Side-chain swaps in a nanobody against the toxin CcdB

The target is the toxin CcdB from Reyranella, possibly a single domain of it, and the binder is a 123-residue nanobody (VHH).

Target sequence: MQLEVFANPLPRARRAFPYVVVLQSDISVQGSERIITFLAARSQVASVVGRLTPIVEFAGKEFVVLMPWMTSVPVSELRTPVADLRGFRDRIVDAIDWLFLDI

Starting binder sequence: QVQLVETGGGLVQAGGSLRLSCVASGGTSGIVVTGWFRQAPGKERDFVAGILRYLPNTYYQDSVKGRFTISRDNAKNTVYLQMNSLKPEDTAVYYCKALVANLGDRPGFDHVWGRGTLVTVSS

This is the structural model for those sequences.
Amino acid sequence: MQLEVFANPLPRARRAFPYVVVLQSDISVQGSERIITFLAARSQVASVVGRLTPIVEFAGKEFVVLMPWMTSVPVSELRTPVADLRGFRDRIVDAIDWLFLDI
Amino acid sequence: QVQLVETGGGLVQAGGSLRLSCVASGGTSGIVVTGWFRQAPGKERDFVAGILRYLPNTYYQDSVKGRFTISRDNAKNTVYLQMNSLKPEDTAVYYCKALVANLGDRPGFDHVWGRGTLVTVSS
Repeated sequence: MQLEVFANPLPRARRAFPYVVVLQSDISVQGSERIITFLAARSQVASVVGRLTPIVEFAGKEFVVLMPWMTSVPVSELRTPVADLRGFRDRIVDAIDWLFLDI
Repeated sequence: QVQLVETGGGLVQAGGSLRLSCVASGGTSGIVVTGWFRQAPGKERDFVAGILRYLPNTYYQDSVKGRFTISRDNAKNTVYLQMNSLKPEDTAVYYCKALVANLGDRPGFDHVWGRGTLVTVSS
């Protein structure tokens, strides 16, 4: 489940953020929730993409990973994965590192 | 919510070793990264090392590479800093820091700091 993409289970934000990516490892799944962040279509988040908002691709489209907007969702809300972002792991981890270092 | 407590500081001779521990408590499931910063007297707080909780990635400041090793035990909510070949310039207060994802209904994150543990390396 880690670095897999799911349809956004949160109804309030679903129109702006159609997908989420799971950041929490499957090995650590003793809890009923997963840490996620949101994906938005690149065309909808305007002209400036920074180190905290890396670009990824799936299904022939570009998406922005909104790393500062982390939250949790119940694991039961994460049904069938729609994509796998393991090929973008370094890009995602770099954004986490920038967020931790607060630069 | 998340609280961090550092232990393992003390006085050691140059060339010696210490192991620091950072024990997290509270809502620890939101921790994404834990690491160490240090502050020598009269200087700014500098990054030392970091480790992701859910990925195998580790990071080190160049000045400590090969001498310091960061590791984790997620079952104990503990991150360790093994400090070998210590030098007088490693003398500082060492702080544990965590990047904590917000859980629940408001997306975001926080930075949480421990109170620090003093490391003194004598020549």

The site on the target includes a largely hydrophobic helical surface of Val93, Ile96, Leu99, Phe100 and Leu101, with charged Arg89 and Asp97 alongside. It extends to a loop and strand from Pro68 to Ser72, and to residues around Gln2 and Ser25. Residues are numbered sequentially along each chain, without an antibody scheme, and CDR1 to CDR3 are the nanobody's binding loops.

All complexes here are modeled, and all binding outcomes are predictions rather than measurements. Each variant is made from, and compared with, the working design, meaning the best one so far.

1. In CDR3, binder Leu99 rests against target Met70, Leu99 and Phe100, and binder Phe109 against target Pro68 and Leu99. Does the L99E/F109V variant weaken or strengthen association with the target? Prediction: It weakens it greatly. No reliable binding pose emerges. A charge in a hydrophobic patch and the loss of an aromatic ring could each be responsible. The starting sequence remains the working design.

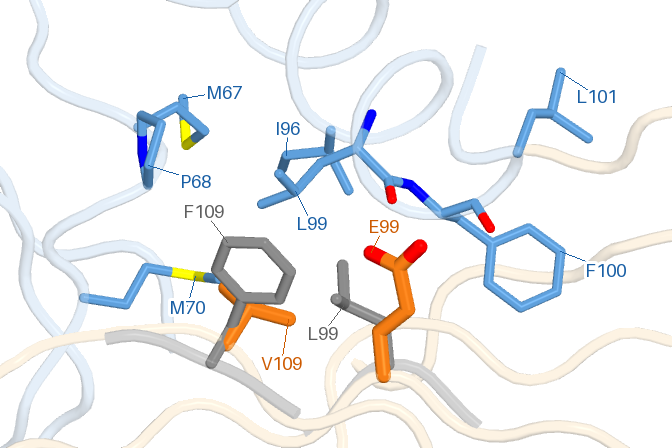
L99E/F109V near target Pro68, Met70, Leu99 and Phe100, with old side chains in gray, new ones in orange and target residues in blue. Only one of the repeated predictions is pictured each time, with dashes for its possible hydrogen bonds; only those that persist from model to model count as bonds in the text.

2. Binder Tyr59, in CDR2, lies against target Val93 and Asp97. Does Y59H weaken or strengthen binding? Prediction: It strengthens it. His59 makes no consistent contact with the target in this model, so the contacts do not explain the gain, although a smaller polar ring may sit more comfortably beside an aspartate. Y59H is carried forward.

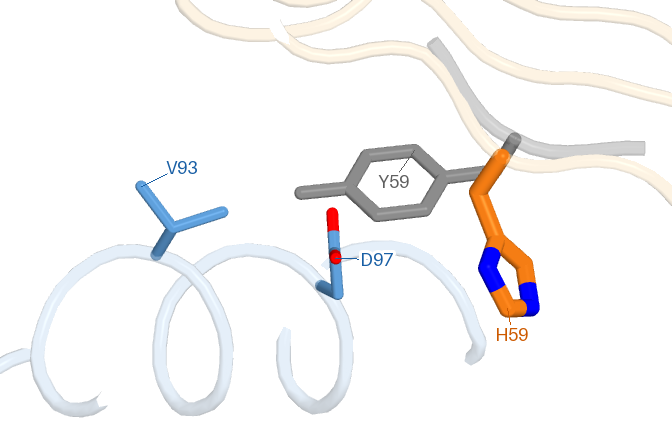
Y59H beside target Val93 and Asp97.

3. In CDR3, binder Ala98 only grazes target Phe100, while binder Leu99 sits against target Leu99 and Phe100. Is A98I/L99W expected to be a gain-of-affinity change? Prediction: No, it reduces affinity. The binder adopts a different pose, with Ile98 making no lasting contact and Trp99 meeting target Leu52, Pro68, Leu99 and Asp102. The added bulk may not fit the earlier arrangement. Neither swap is kept.

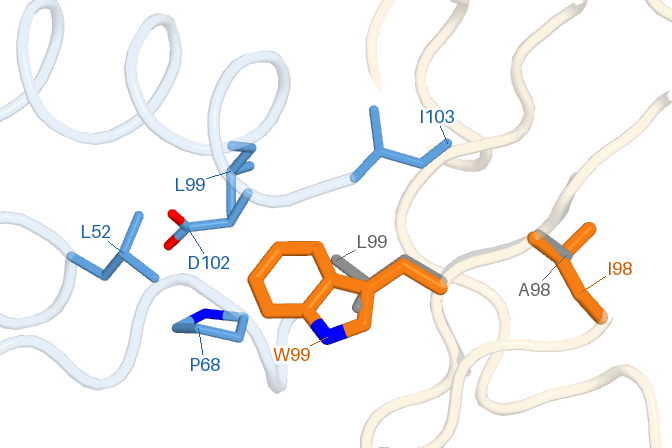
A98I/L99W with target Leu52, Pro68, Leu99 and Asp102.

4. In CDR2, binder Tyr54 touches target Gln24 and Ser25 and makes a backbone hydrogen bond to target Gln2, while binder Pro56 brushes target Arg89. Does Y54H/P56Q damage binding? Prediction: It doesn't; binding improves. His54 keeps the tyrosine's contacts and adds a hydrogen bond to the backbone of target Ser25, a residue Gln56 just reaches. Between them, binder Leu55 gains packing against target Leu3 and Arg89 and a backbone hydrogen bond to that arginine. The loop seems to settle closer, though neither swap can be credited alone. Both join the working design.

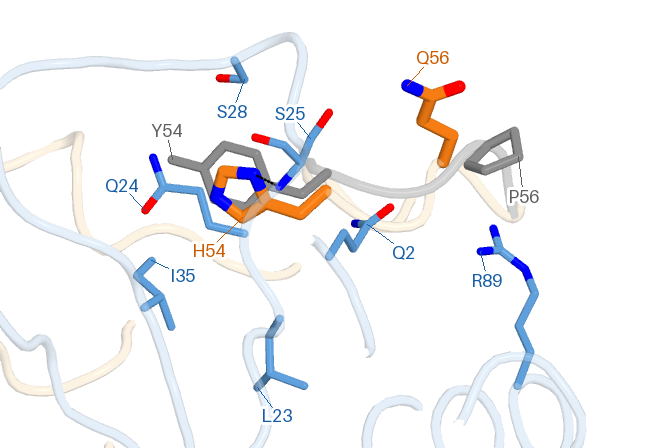
Y54H/P56Q with target Gln2, Gln24, Ser25 and Arg89.

5. Binder Val33, in CDR1, presses against target Phe100. Does the V33F variant weaken or strengthen association with the target? Prediction: It weakens it sharply. The binder can no longer be placed with confidence. The likely reason is crowding, since a phenyl ring needs much more room than valine beside the target's own ring. Val33 stays.

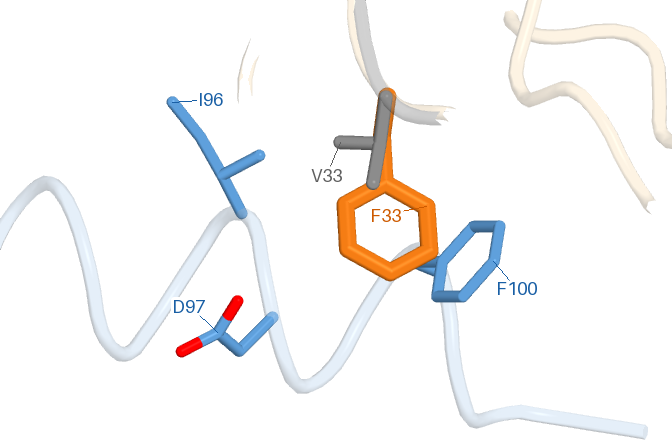
V33F near target Ile96, Asp97 and Phe100.

6. Binder Asn57, in CDR2, hydrogen-bonds to target Arg89 and touches target Val93. Does N57E weaken or strengthen binding? Prediction: It weakens it greatly. Glu57 forms a salt bridge with the arginine and still touches the valine, and binder Val32 gains contact with target Ile96. However, binder Leu103 and Pro107 lose their packing against target Ser72 and Thr71, respectively. Accommodating the longer side chain may shift the binder at the expense of CDR3. The swap is dropped.

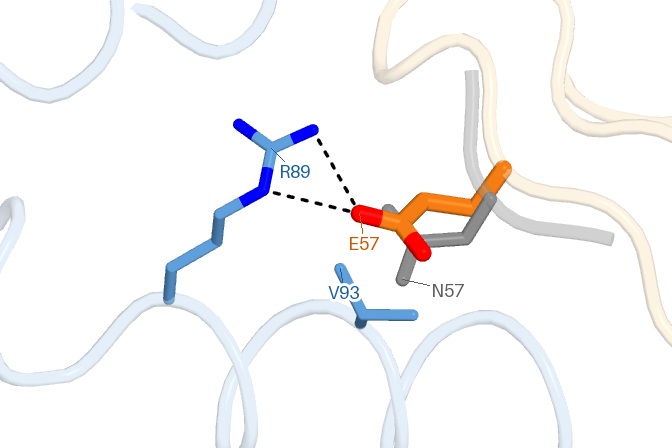
N57E beside target Arg89 and Val93.

7. Binder Val33 contacts target Phe100, and binder Leu55 in CDR2 lies among target Gln2, Leu3, Arg89 and Val93. Is V33L/L55A expected to be a gain-of-affinity change? Prediction: No, affinity falls steeply. The model settles on no dependable pose. Leucine may crowd target Phe100, while alanine would leave much of the CDR2 patch uncovered, and the two effects cannot be separated. The working design is unchanged.

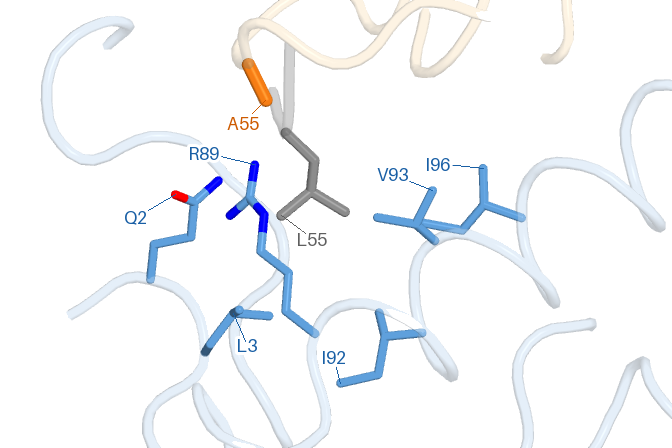
L55A among target Gln2, Leu3, Arg89 and Val93.

8. Binder Ser29 in CDR1 skims target Ile35, and binder Leu99 meets target Met70, Leu99 and Phe100. Does S29T/L99F damage binding? Prediction: It does; binding suffers. Thr29 remains just as peripheral, while the new Phe99 keeps target Met70 and Leu99 but loses Phe100. This suggests that a flat ring fits here less well than leucine, though the threonine may also contribute. Both swaps are set aside.

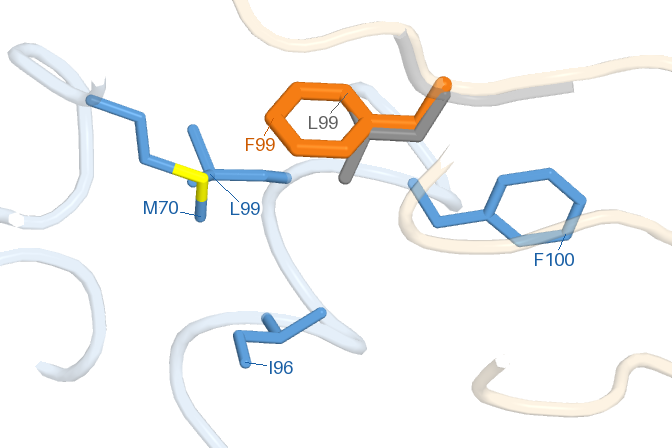
L99F with target Met70, Ile96, Leu99 and Phe100.

9. Binder Asn57 engages target Arg89 and Val93, and the backbone of binder Gly104 in CDR3 hydrogen-bonds to target Thr71 and Ser72. Does the N57P/G104F variant weaken or strengthen association with the target? Prediction: It weakens it. Pro57 loses the hydrogen bond to the arginine and hardly reaches either partner. Phe104 leans on target Glu33 and keeps the bond to Ser72, but not to Thr71. Binder Asn102 gains a backbone bond to target Thr71 and binder Phe109 reaches target Met70, apparently too little to compensate. Neither swap is retained.

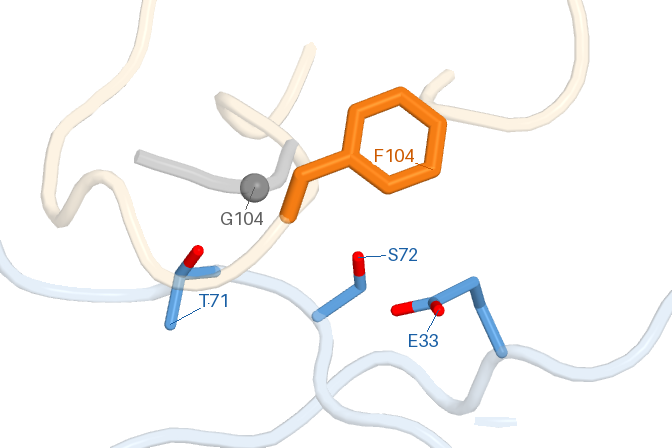
G104F beside target Glu33, Thr71 and Ser72.

10. In CDR3, binder Ala101 touches target Met70, and binder Phe109 covers target Pro68 and Leu99. Does A101R/F109N weaken or strengthen binding? Prediction: It weakens it. Arg101 stretches along target Ile35, Met70 and Thr71 and hydrogen-bonds to Ser72, but Asn109 makes only glancing contacts. Binder Asn102 gains a backbone bond with target Met70, while binder Leu103 and Gly104 lose their hold on target Ser72, and binder Pro107 leaves target Phe38. Lost hydrophobic cover and a rearranged loop probably outweigh the additions. The variant is discarded.

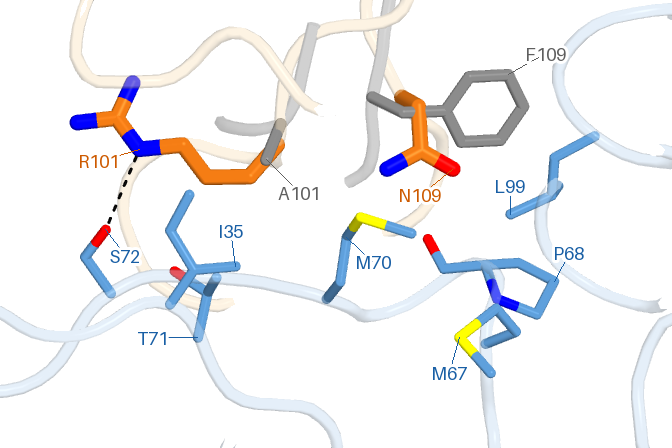
A101R/F109N with target Ile35, Pro68, Met70, Ser72 and Leu99.

11. Binder Leu52 in CDR2 rests on target Val93 and Ile96, and binder Gly108 in CDR3 pairs backbone to backbone with target Met70. Is L52I/G108I expected to be a gain-of-affinity change? Prediction: No, it greatly reduces affinity. No trustworthy pose is found. Isoleucine branches close to the backbone, which could spoil the fit at position 52 or prevent a loop shape that glycine allows at 108. Both original residues stay.

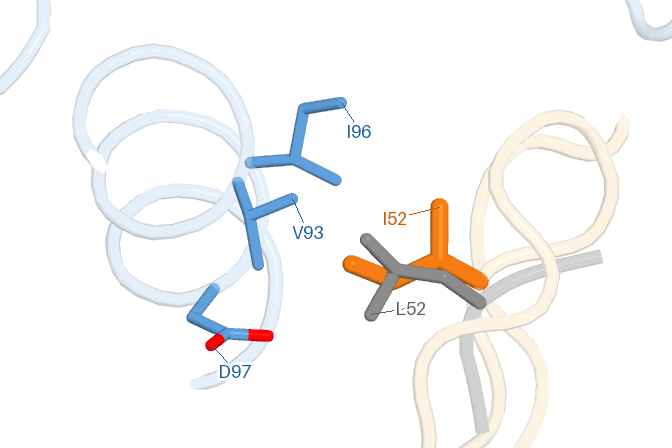
L52I near target Val93, Ile96 and Asp97.

12. In CDR1, binder Val33 lies against target Phe100, which binder Gly35 only just reaches. Does V33I/G35K damage binding? Prediction: It does; binding suffers badly. The pose changes, with Ile33 against target Leu99 and Phe100, and Lys35 touching Phe100 and hydrogen-bonding to the backbone of both. The larger side chains plausibly take up space that the target's ring occupied, so the new contacts come at the cost of the earlier fit. Neither is carried forward.

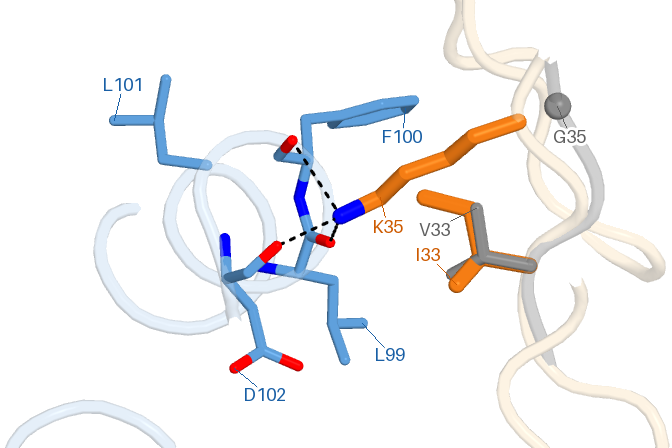
V33I/G35K with target Leu99, Phe100, Leu101 and Asp102.

13. Binder Leu55 contacts target Gln2, Leu3, Arg89 and Val93, while binder Asp105 in CDR3 has no stable partner on the target. Does the L55F/D105G variant weaken or strengthen association with the target? Prediction: It strengthens it. Phe55 keeps the leucine's packing and extends it to target Ile96, though its backbone bond to Arg89 is lost. Gly105 makes backbone hydrogen bonds to target Thr71 and Ser72. That threonine also gains bonds from the backbones of binder Asn102 and Arg106, while losing its bond to binder Gly104 and its contact with Pro107. Binder Phe109 adds target Met70. Fuller packing in CDR2 and a more pliable CDR3 may both help, and both swaps enter the working design.

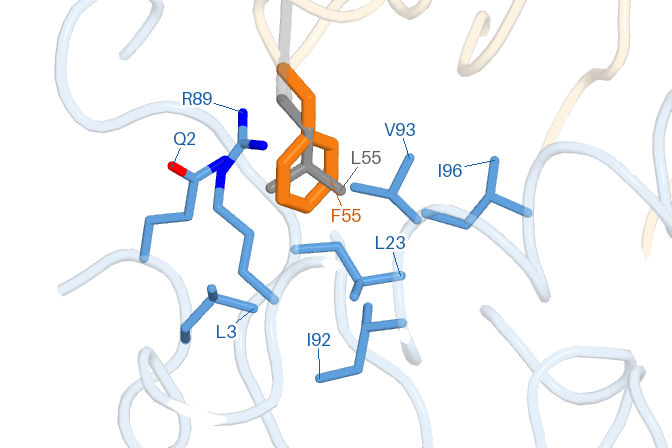
L55F among target Gln2, Leu3, Arg89, Val93 and Ile96.

14. In CDR3, binder Leu99 sits against target Leu99 and Phe100, and the backbone of binder Asn102 bonds to target Thr71. Does L99R/N102D weaken or strengthen binding? Prediction: It weakens it severely. Arg99 still touches target Phe100 and hydrogen-bonds to the backbone of target Leu99 and Asp102, but the binder's new Asp102 merely grazes target Met70 and Thr71. Binder Val32 and Phe37 gain contacts, yet binder Pro107 leaves target Phe38, and binder His59 loses the hydrogen bond and packing it has by now acquired with target Asp97. Placing a charge among hydrophobic residues is a likely cost. The working design stands.

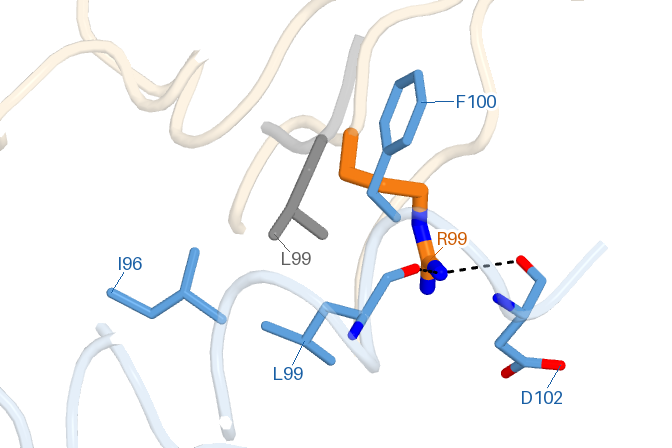
L99R with target Ile96, Leu99, Phe100 and Asp102.

15. Binder Leu52 touches target Val93 and Ile96, and binder Gly105 bonds through its backbone to target Thr71 and Ser72. Is L52F/G105E expected to be a gain-of-affinity change? Prediction: No, affinity drops sharply. Phe52 keeps its neighbors and adds target Asp97, but Glu105 has no persistent contact. Binder Gly104 and Arg106 also lose their backbone bonds to the target, and binder Pro107 leaves target Phe38. This suggests that CDR3 peels away without its glycine, although the larger ring at 52 may share the blame. Both swaps are dropped.

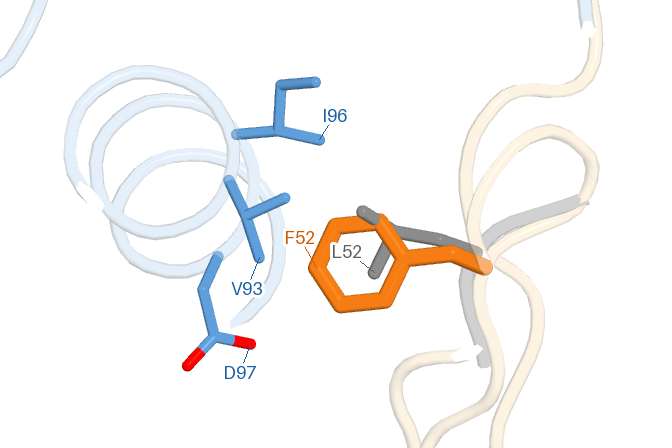
L52F beside target Val93, Ile96 and Asp97.

16. Binder Val32, in CDR1, lightly touches target Ile35, Met70 and Ile96. Does V32W damage binding? Prediction: It does; binding suffers greatly. Trp32 packs against those residues and target Leu23, and binder Leu103 and His111 gain contacts too. However, binder Leu99 loses target Phe100, and binder Phe109 loses target Met70. The large ring may act as a wedge, making its own contacts while displacing more useful ones. Val32 stays.

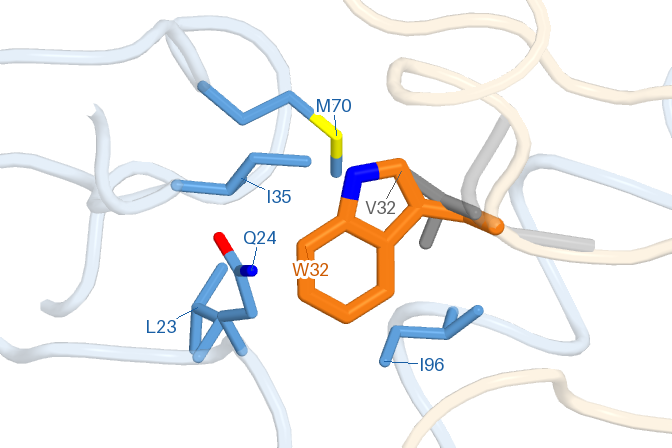
V32W among target Leu23, Ile35, Met70 and Ile96.

17. Binder Asn57 hydrogen-bonds to target Arg89 and touches Val93, while binder Leu103 in CDR3 rests on target Ser72. Does the N57D/L103Q variant weaken or strengthen association with the target? Prediction: It does neither to any clear degree. Asp57 forms a salt bridge with the arginine and keeps the valine contact. Gln103 hydrogen-bonds to target Ser72, as does the backbone of binder Asn102. The contrast with N57E suggests that length matters more than charge at 57, and the new polar bonds may only repay the cost of shedding water. The swaps are not adopted.

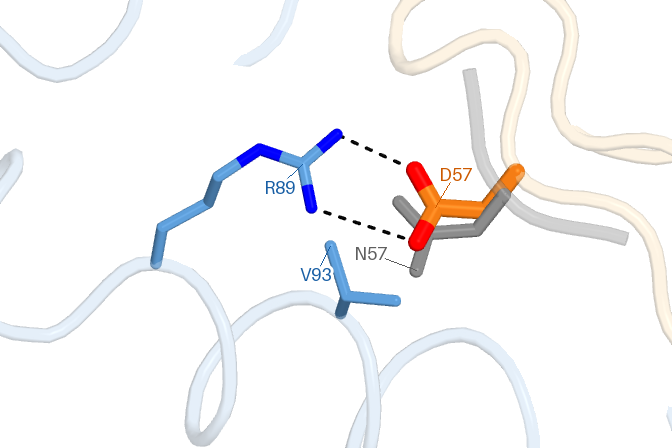
N57D beside target Arg89 and Val93.

18. Binder Gly35 lies at the edge of target Phe100, and binder Leu52 covers target Val93 and Ile96. Does G35R/L52D weaken or strengthen binding? Prediction: It weakens it greatly. Arg35 touches target Phe100 and forms a salt bridge with target Asp97, but Asp52 gives up the leucine's packing and puts a negative charge near that same aspartate. Binder Phe47 loses target Phe100, and binder Asn57 loses target Arg89 and Val93. Repulsion and disrupted packing probably overwhelm the salt bridge. Neither swap is kept.

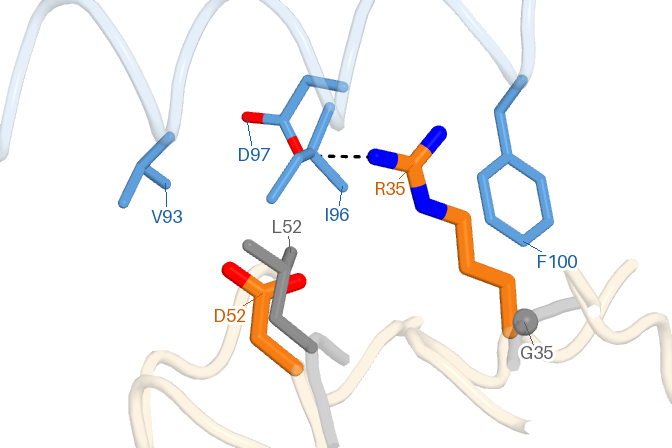
G35R/L52D with target Val93, Ile96, Asp97 and Phe100.

The best design overall is variant 13, which carries Y54H/L55F/P56Q/Y59H/D105G. It is predicted to bind far better than the starting design, and its interface is modeled with confidence.

Final binder sequence: QVQLVETGGGLVQAGGSLRLSCVASGGTSGIVVTGWFRQAPGKERDFVAGILRHFQNTHYQDSVKGRFTISRDNAKNTVYLQMNSLKPEDTAVYYCKALVANLGGRPGFDHVWGRGTLVTVSS

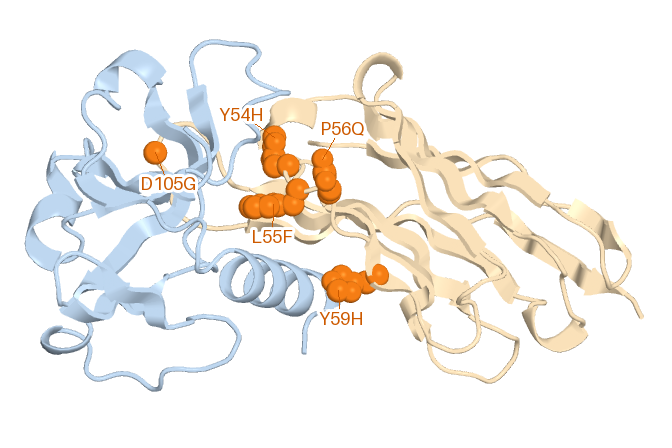
The whole final complex, with the target in pale blue, the binder in pale orange and the side chains that differ from the start as orange spheres.

What does this target want from a binder? The predictions favor a close hydrophobic fit around target Phe100, supplied by binder Val33, Leu99 and the framework residues Phe37 and Phe47, with binder Lys97 bonding to the phenylalanine's backbone. They favor keeping the binder's Val32, Val33 and Gly35 small. Every variant with a charged or aromatic replacement for binder Leu99 fares worse, though each includes a second swap.

In CDR2, the predictions favor leucine at 52 and phenylalanine at 55 over target Val93 and Ile96, histidine at 54 near target Ser25, glutamine at 56, and histidine at 59 near target Asp97. Of the swaps kept, only Y59H is tested alone. Position 57 appears to suit a short polar side chain facing target Arg89.

Along target Met70 to Ser72, they favor backbone hydrogen bonds from a CDR3 with glycine at 104, 105 and 108, supported by packing from binder Pro107 and Phe109. They disfavor side chains on those glycines, charges on the hydrophobic surface, and extra bulk or salt bridges that come at the expense of the existing fit.